The starting design is an antibody Fv that sits across several strands and neighboring loops of a DUF4926 domain-containing protein from Pseudomonas.

Target: MALSKGDFIKLISADQAKIVLTDWINSREAAPGDIALVEEVYVGEDGQIVRLLCEYRPGFLEWRTVFYEAGLTYELLPSRADVTT

Starting design: VH: QVQLVQSGGEVKKPGASVKVSCKASGYNFTKYYMSWVRQAPGQGLEWMGWINPNSGETNYEQKFQGRVTMTTDTSTGTAYMELRSLTSDDTAVYYCARHIKQSPGIPRPLAMLVWGQGTTVTVSS VL: DIQLTQSPDSLAVSLGERATINCKSSQSLFDKKLGQNMLAWYQQKPGQPPKLLIYWASNRISGVPDRFSGSGSGTDFTLTISSLQAEDVAVYYCQQTFSTTLTFGGGTKVDIK

A model of the two together, with the target as the first chain:
Amino acid sequence: MALSKGDFIKLISADQAKIVLTDWINSREAAPGDIALVEEVYVGEDGQIVRLLCEYRPGFLEWRTVFYEAGLTYELLPSRADVTT
Amino acid sequence: QVQLVQSGGEVKKPGASVKVSCKASGYNFTKYYMSWVRQAPGQGLEWMGWINPNSGETNYEQKFQGRVTMTTDTSTGTAYMELRSLTSDDTAVYYCARHIKQSPGIPRPLAMLVWGQGTTVTVSS
Amino acid sequence: DIQLTQSPDSLAVSLGERATINCKSSQSLFDKKLGQNMLAWYQQKPGQPPKLLIYWASNRISGVPDRFSGSGSGTDFTLTISSLQAEDVAVYYCQQTFSTTLTFGGGTKVDIK
Repeated sequence: MALSKGDFIKLISADQAKIVLTDWINSREAAPGDIALVEEVYVGEDGQIVRLLCEYRPGFLEWRTVFYEAGLTYELLPSRADVTT
Repeated sequence: QVQLVQSGGEVKKPGASVKVSCKASGYNFTKYYMSWVRQAPGQGLEWMGWINPNSGETNYEQKFQGRVTMTTDTSTGTAYMELRSLTSDDTAVYYCARHIKQSPGIPRPLAMLVWGQGTTVTVSS
Repeated sequence: DIQLTQSPDSLAVSLGERATINCKSSQSLFDKKLGQNMLAWYQQKPGQPPKLLIYWASNRISGVPDRFSGSGSGTDFTLTISSLQAEDVAVYYCQQTFSTTLTFGGGTKVDIK
């Protein structure tokens, strides 16, 4: 099932070879257990690309990474009204 | 804490060379492209070139081909830019800038996210 | 090389009003492989290094206020400051990342009217 803008996920795996970019100043990589909002979805020639807005601290979405969606496995989470960006 | 700290300002005579250093800290130095950008007094930004610290590969703007050498020392996490055969037109502030982390499948650096404080180079007779 | 032409060279905008800065490229910056326009915007205040605001034409860097927005595609791009604040007085530069040789626009100075 394809991700959509606004989906809230918990990462199970992230294939680092499927990163497009990471726009965060610190050298953090997406890892199993990371909580993320799908902030944008793009369609490129090599498939769907998702911009993830990820937690650094619990409840605070603070950093971004962009993946080919095919490089991710995840659990869809319920929407969270309390999430602070 | 990610930062880029550049060497101090320099005064040079025409025909000399200058070598500016950029000490990186707080991140994995070899994972990010580094660019050098200069800005003459009252002028806009001018990209000079980039280096990939992992491979040593460089790409210079045509204007600087043959006059510029960009290198890195991965053991200290330091980038260097040497500009030779200086003229008064080379008077500028020189910045190092680290690019956004990118996939190996993107064959070029993306935007520049982390900047050094700048090094003023003055070329006068 | 890809040339970027910014307009206007300078503008003065009242506090709280909209500022609009244009960047025109000599060729399309749309990358079909990524489905993205390879254009970035920077802010530079006097005596400071540039600060990246936006990449891929419209993607704000974390910590950049949402009054900054980027738009456009192909050859024509716009940076909009929806409600100018005193701290937004700066020179703004566009930059293309479509080519392996990067280029900046000439800059647009934004002042308070």

All structures and binding outcomes here come from computation, not experiment. Numbering is sequential along each chain. Binder residues carry the label VH or VL, and the rest belong to the target.

CDR-H3 pairs its backbone with the target strand at Val20 and Thr22 and lays nonpolar side chains against Val20, Leu21 and Ile25. VL Tyr55 meets Leu21 and Asp23, CDR-L2 extends over Tyr42, Arg51 and Arg64, and CDR-L1 holds the acidic loop at Glu45 and Asp46. Each mutant is made from, and compared with, the baseline: the best design so far.

## Mutant 1: VL Asn59 to Ile

By the model's reckoning, VL Asn59 to Ile gives a stronger binder than the start, and it becomes the baseline. This CDR-L2 position gives up hydrogen bonds to Tyr42 and Arg51 and now rests against Arg51 and Arg64, whose hydrocarbon stems may suit isoleucine. Arg64 also switches its hydrogen bond from VL Ser62 to the VL Arg60 backbone.

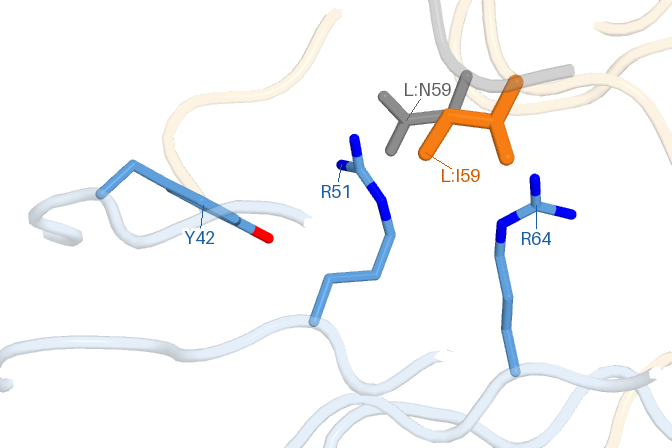
VL Asn59 to Ile, with the old side chain gray, the new one orange, and target Tyr42, Arg51 and Arg64 blue. The close-ups each come from a single predicted structure, whose polar contacts are dashed; the description keeps to bonds found in a majority of the models.

## Mutant 2: VH Leu113 to Ala

Against the target, VH Leu113 to Ala is predicted to perform worse than the baseline and is dropped. The CDR-H3 leucine lies against Ile25. Alanine is probably too short to replace that contact, though its placement is uncertain.

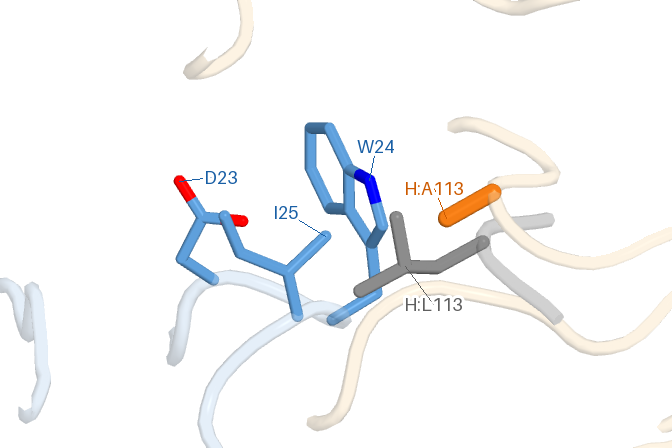
VH Leu113 to Ala, with target Asp23, Trp24 and Ile25.

## Mutant 3: VH Gln102 to Asn and VH Leu110 to Phe

With VH Gln102 to Asn and VH Leu110 to Phe, the modelled hold on the target is stronger, and both are kept. Asparagine, like glutamine, only grazes Val20 and Leu21. Phenylalanine takes over leucine's contact with Leu21, while VH Ser103 stops packing against Val20. The broader ring may cover Leu21 better, but neither CDR-H3 substitution can be credited alone.

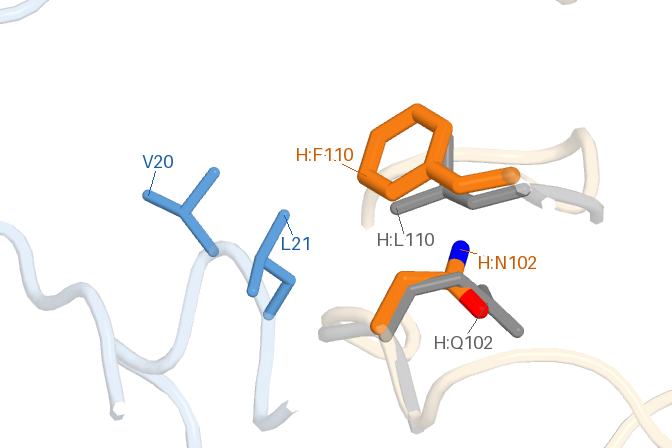
VH Gln102 to Asn and VH Leu110 to Phe, with target Val20 and Leu21.

## Mutant 4: VH Ile100 to Tyr

VH Ile100 to Tyr is expected to make the binder far less potent, so the baseline stands. Both side chains lie against Leu21 and Asp23, but among several shifts elsewhere, VH Ser103 loses its backbone hydrogen bond with Val20. The bulkier ring may push CDR-H3 out of line with the strand.

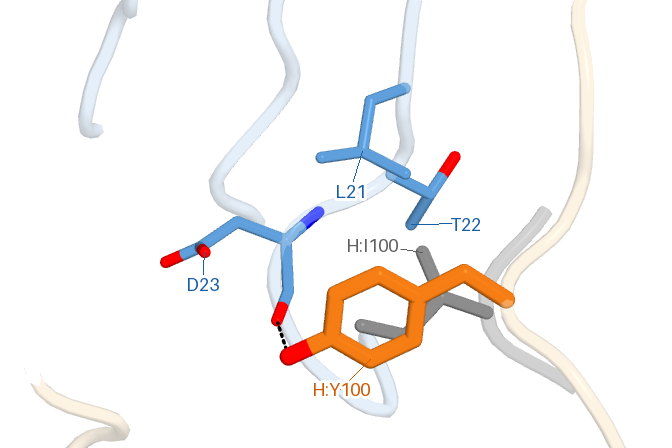
VH Ile100 to Tyr, with target Leu21, Thr22 and Asp23.

## Mutant 5: VL Tyr55 to Lys

The model rates VL Tyr55 to Lys a much weaker binder, and it is discarded. This framework tyrosine covers Leu21 and Asp23 and hydrogen-bonds to the latter. Lysine could in principle pair with the aspartate, but it cannot be placed reliably, suggesting that charge does not replace the ring.

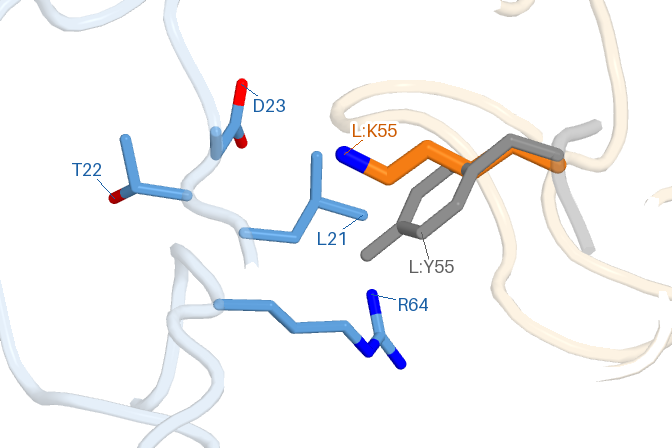
VL Tyr55 to Lys, with target Leu21, Thr22, Asp23 and Arg64.

## Mutant 6: VL Gly35 to Ala

VL Gly35 to Ala outperforms the baseline in the prediction and is carried forward. Glycine just brushes Tyr42, and alanine extends that faint contact to Val43 and Gly44. This hardly explains the gain, though the methyl group may steady CDR-L1.

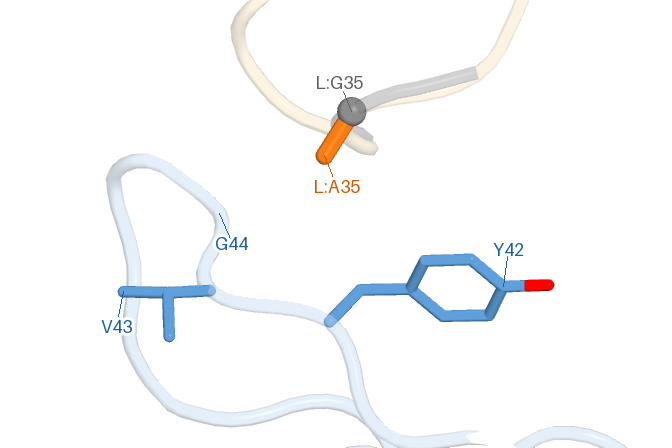
VL Gly35 to Ala, with target Tyr42, Val43 and Gly44.

## Mutant 7: VH Lys101 to Asp

With VH Lys101 to Asp, the computed hold is weaker, so lysine stays. Lysine forms a salt bridge with Glu29 and a backbone hydrogen bond with Thr22, whereas aspartate only skims Val20 and Leu21. Thr22 now pairs with VH Ile100, and VH Ser103 loses its bonds to Ile19 and Val20. Repulsion from Glu29 may be displacing the loop.

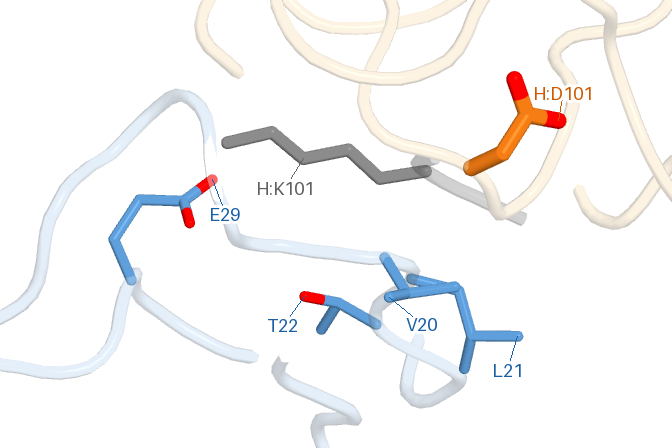
VH Lys101 to Asp, with target Val20, Leu21, Thr22 and Glu29.

## Mutant 8: VH Lys31 to Arg

VH Lys31 to Arg is expected to leave the binder about equally potent and is not adopted. The CDR-H1 lysine has no consistent partner, while arginine forms a salt bridge with Glu29. An exposed ion pair may only just repay the cost of shedding water.

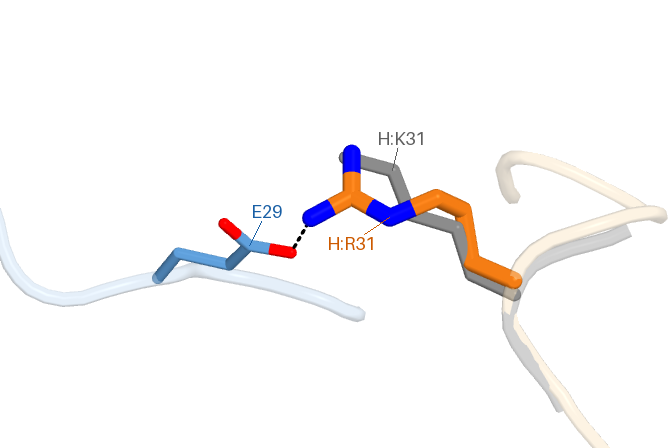
VH Lys31 to Arg, with target Glu29.

## Mutant 9: VH Arg98 to Phe

By the model's estimate, VH Arg98 to Phe binds more weakly, and it is set aside. At the base of CDR-H3, arginine hydrogen-bonds to the Ile25 backbone. Phenylalanine leans on Ile25 but cannot donate that bond, which may explain the loss, along with vanished contacts at Asp23 and Asn26.

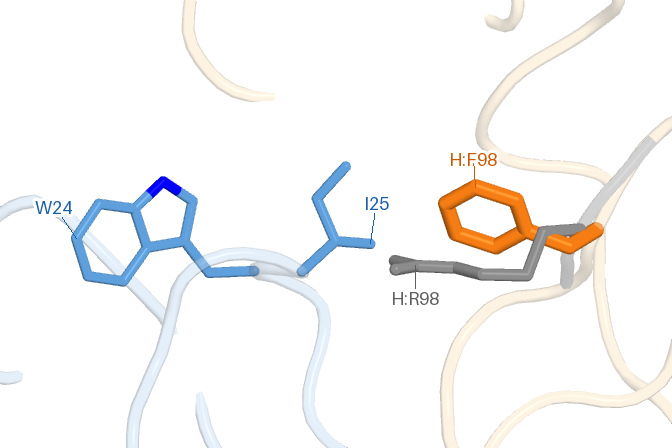
VH Arg98 to Phe, with target Trp24 and Ile25.

## Mutant 10: VL Lys33 to Met

VL Lys33 to Met is predicted to fare worse than the baseline and is dropped. The backbone hydrogen bond with Glu45 survives, but the salt bridge and packing with Asp46 disappear. Methionine is similar in length, so the missing charge is the likely cause.

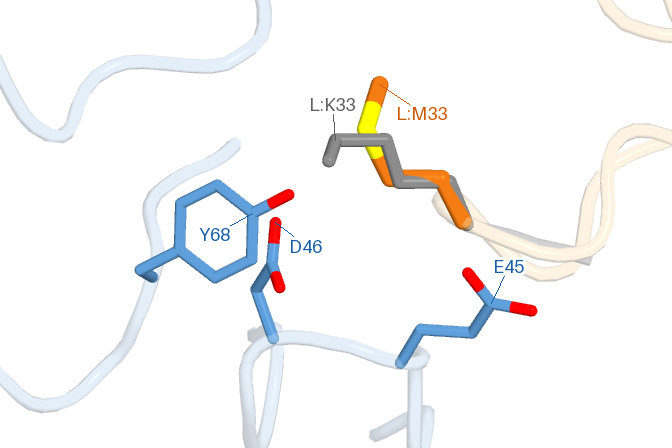
VL Lys33 to Met, with target Glu45, Asp46 and Tyr68.

## Mutant 11: VH Ser103 to Gly

With VH Ser103 to Gly, the modelled hold is stronger, making this the new baseline. Serine's hydrogen bond and packing with Ile19 are lost, leaving the backbone bond with Val20. The contacts do not explain the gain, but glycine's flexibility may let the loop meet the strand with less strain.

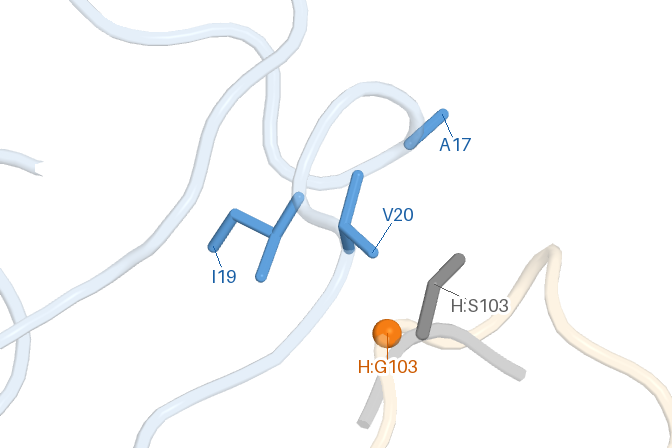
VH Ser103 to Gly, with target Ala17, Ile19 and Val20.

## Mutant 12: VH Gly103 to Leu

VH Gly103 to Leu is expected to render the binder far less potent, so glycine stays. Leucine keeps the Val20 bond, adds a backbone bond with Ile19, and touches Ala17, Lys18, Ile19 and Tyr68. However, VH Ile106 comes away from Val20. The added contacts may reflect crowding more than fit.

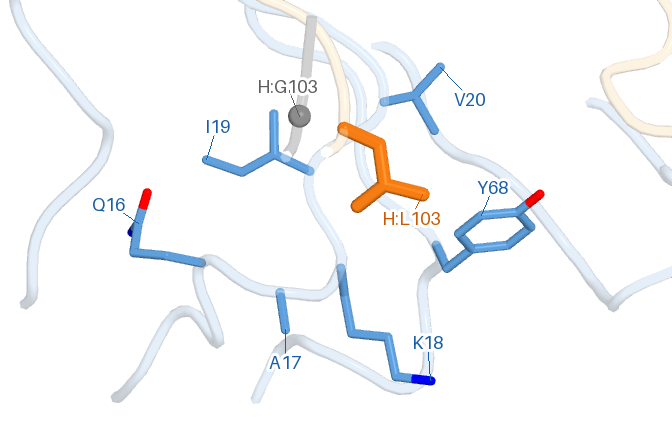
VH Gly103 to Leu, with target Gln16 through Val20 and Tyr68.

## Mutant 13: VL Ile61 to Ala

The model judges VL Ile61 to Ala a weaker binder, and the baseline stands. Isoleucine lightly touches Asp23 and Arg64, while alanine makes no lasting contact. VH Arg98 gains a hydrogen bond to the Ile25 backbone, so the contacts leave the decline largely unexplained.

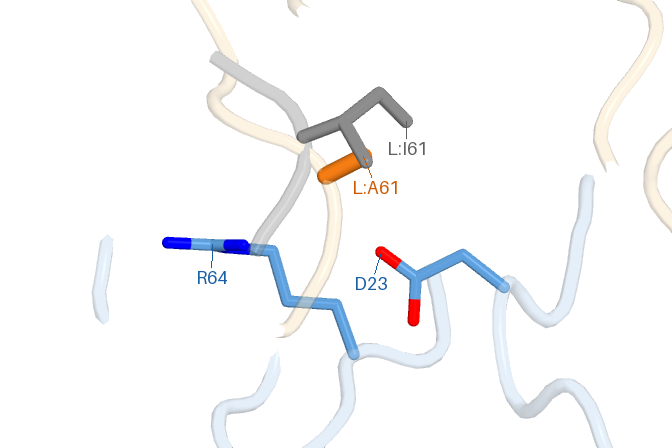
VL Ile61 to Ala, with target Asp23 and Arg64.

## Mutant 14: VL Tyr55 to Glu

VL Tyr55 to Glu performs far worse in the prediction and is discarded. Tyrosine's packing and hydrogen bond give way to a glancing contact with Leu21. Repulsion from Asp23 may contribute, but lysine also does badly, which points to loss of the tyrosine itself.

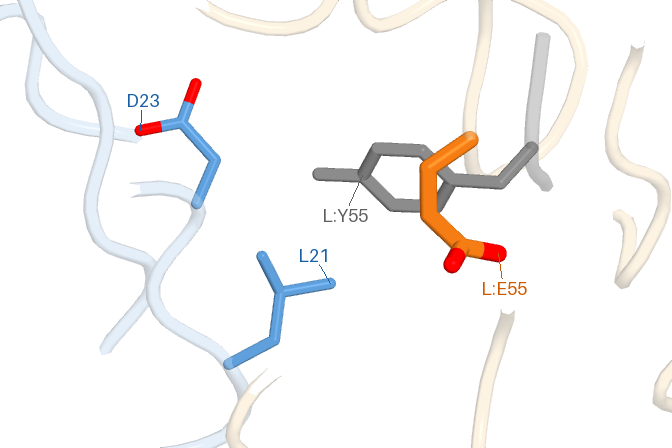
VL Tyr55 to Glu, with target Leu21 and Asp23.

## Mutant 15: VH Leu113 to Phe and VL Tyr55 to Gln

With VH Leu113 to Phe and VL Tyr55 to Gln, the computed hold is much weaker, and neither is kept. Phenylalanine retains Ile25 and adds Trp24, while glutamine loses Asp23 and scarcely reaches Leu21. Earlier mutants make the missing tyrosine the likelier cause, but the effects cannot be separated.

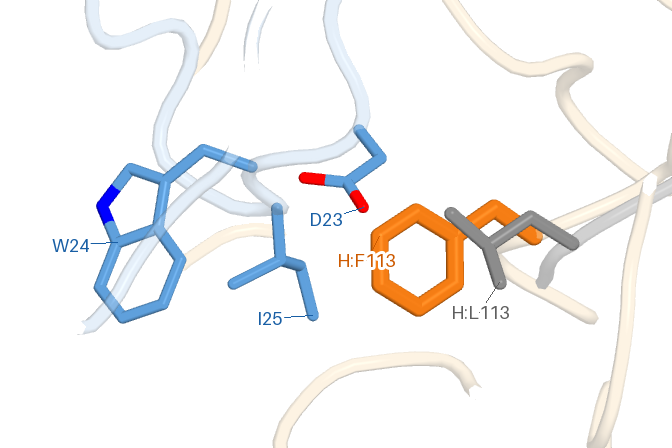
VH Leu113 to Phe, with target Asp23, Trp24 and Ile25.

## Mutant 16: VL Tyr55 to Phe and VL Ser62 to Phe

Together, VL Tyr55 to Phe and VL Ser62 to Phe are expected to lower binding potency, and both are dropped. VL Phe55 preserves the ring's packing but lacks the hydroxyl that bonds to Asp23. VL Phe62 trades serine's Trp24 contact for Leu53, Glu62, Trp63 and Arg64. Either change could be responsible.

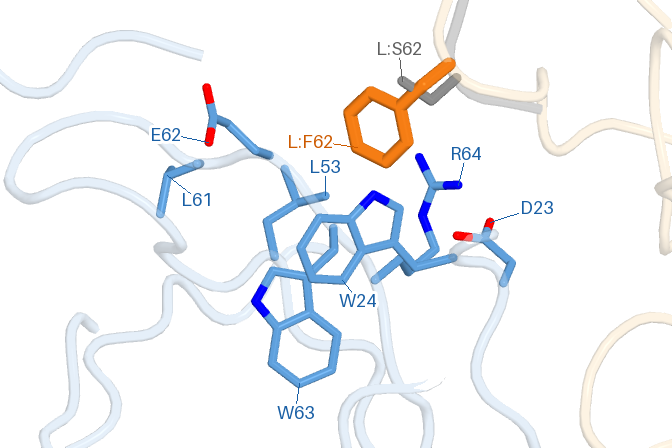
VL Ser62 to Phe, with target Asp23, Trp24, Leu53 and Leu61 through Arg64.

## Mutant 17: VH Leu113 to Ile and VL Ile59 to Pro

By the model's reckoning, VH Leu113 to Ile with VL Ile59 to Pro gives a weaker binder, so the baseline remains. VH Ile113 loses the Ile25 contact and only grazes Asp23. VL Pro59 still meets Arg51 but may constrain CDR-L2. Their separate costs are unknown.

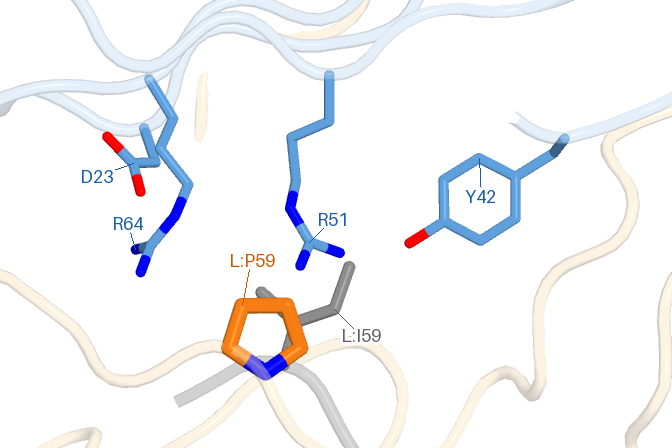
VL Ile59 to Pro, with target Asp23, Tyr42, Arg51 and Arg64.

## What the predictions favor

The best design is mutant 11, predicted to bind far better than the start. It carries VH Gln102 to Asn, VH Ser103 to Gly, VH Leu110 to Phe, VL Gly35 to Ala and VL Asn59 to Ile.

Final design: VH: QVQLVQSGGEVKKPGASVKVSCKASGYNFTKYYMSWVRQAPGQGLEWMGWINPNSGETNYEQKFQGRVTMTTDTSTGTAYMELRSLTSDDTAVYYCARHIKNGPGIPRPFAMLVWGQGTTVTVSS VL: DIQLTQSPDSLAVSLGERATINCKSSQSLFDKKLAQNMLAWYQQKPGQPPKLLIYWASIRISGVPDRFSGSGSGTDFTLTISSLQAEDVAVYYCQQTFSTTLTFGGGTKVDIK

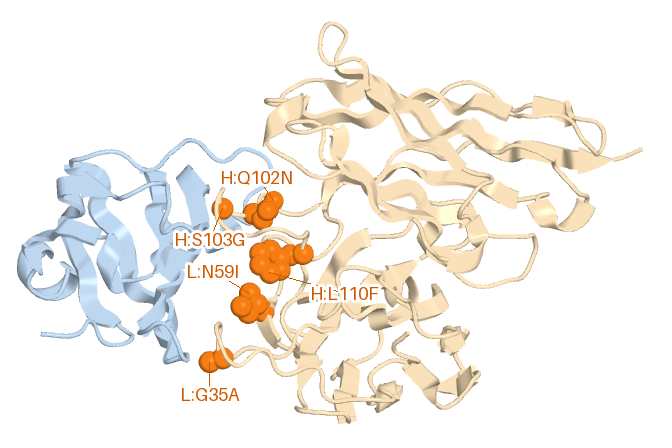
The final complex, with the target pale blue, the binder pale orange and the substituted side chains as orange spheres.

The predictions favor nonpolar cover for Val20 and Leu21, supplied by VH Ile100, VH Ile106, VH Phe110, VL Leu34 and VL Trp56, and for Ile25, supplied by VH Leu113 and its neighbors. VL Tyr55 offers both a ring for Leu21 and a hydroxyl for Asp23, and every mutant lacking it fares worse. CDR-H3 pairs with the target strand through the backbones of VH Lys101 and VH Gly103, where glycine does best of the residues tried.

Around this core, the model prefers VL Ile59 against Arg51, alanine over glycine at VL 35, and isoleucine over alanine at VL 61. It also favors VH Arg98 near the Ile25 backbone and positive charge at VL Lys33 and VH Lys101, although only VL Lys33 shows a salt bridge in the final complex. The predictions argue against extra bulk at VH 100 or VH 103, trimming VH Leu113, neutralizing VL Lys33 or making VH 101 acidic. Added contacts alone are a poor guide to predicted binding.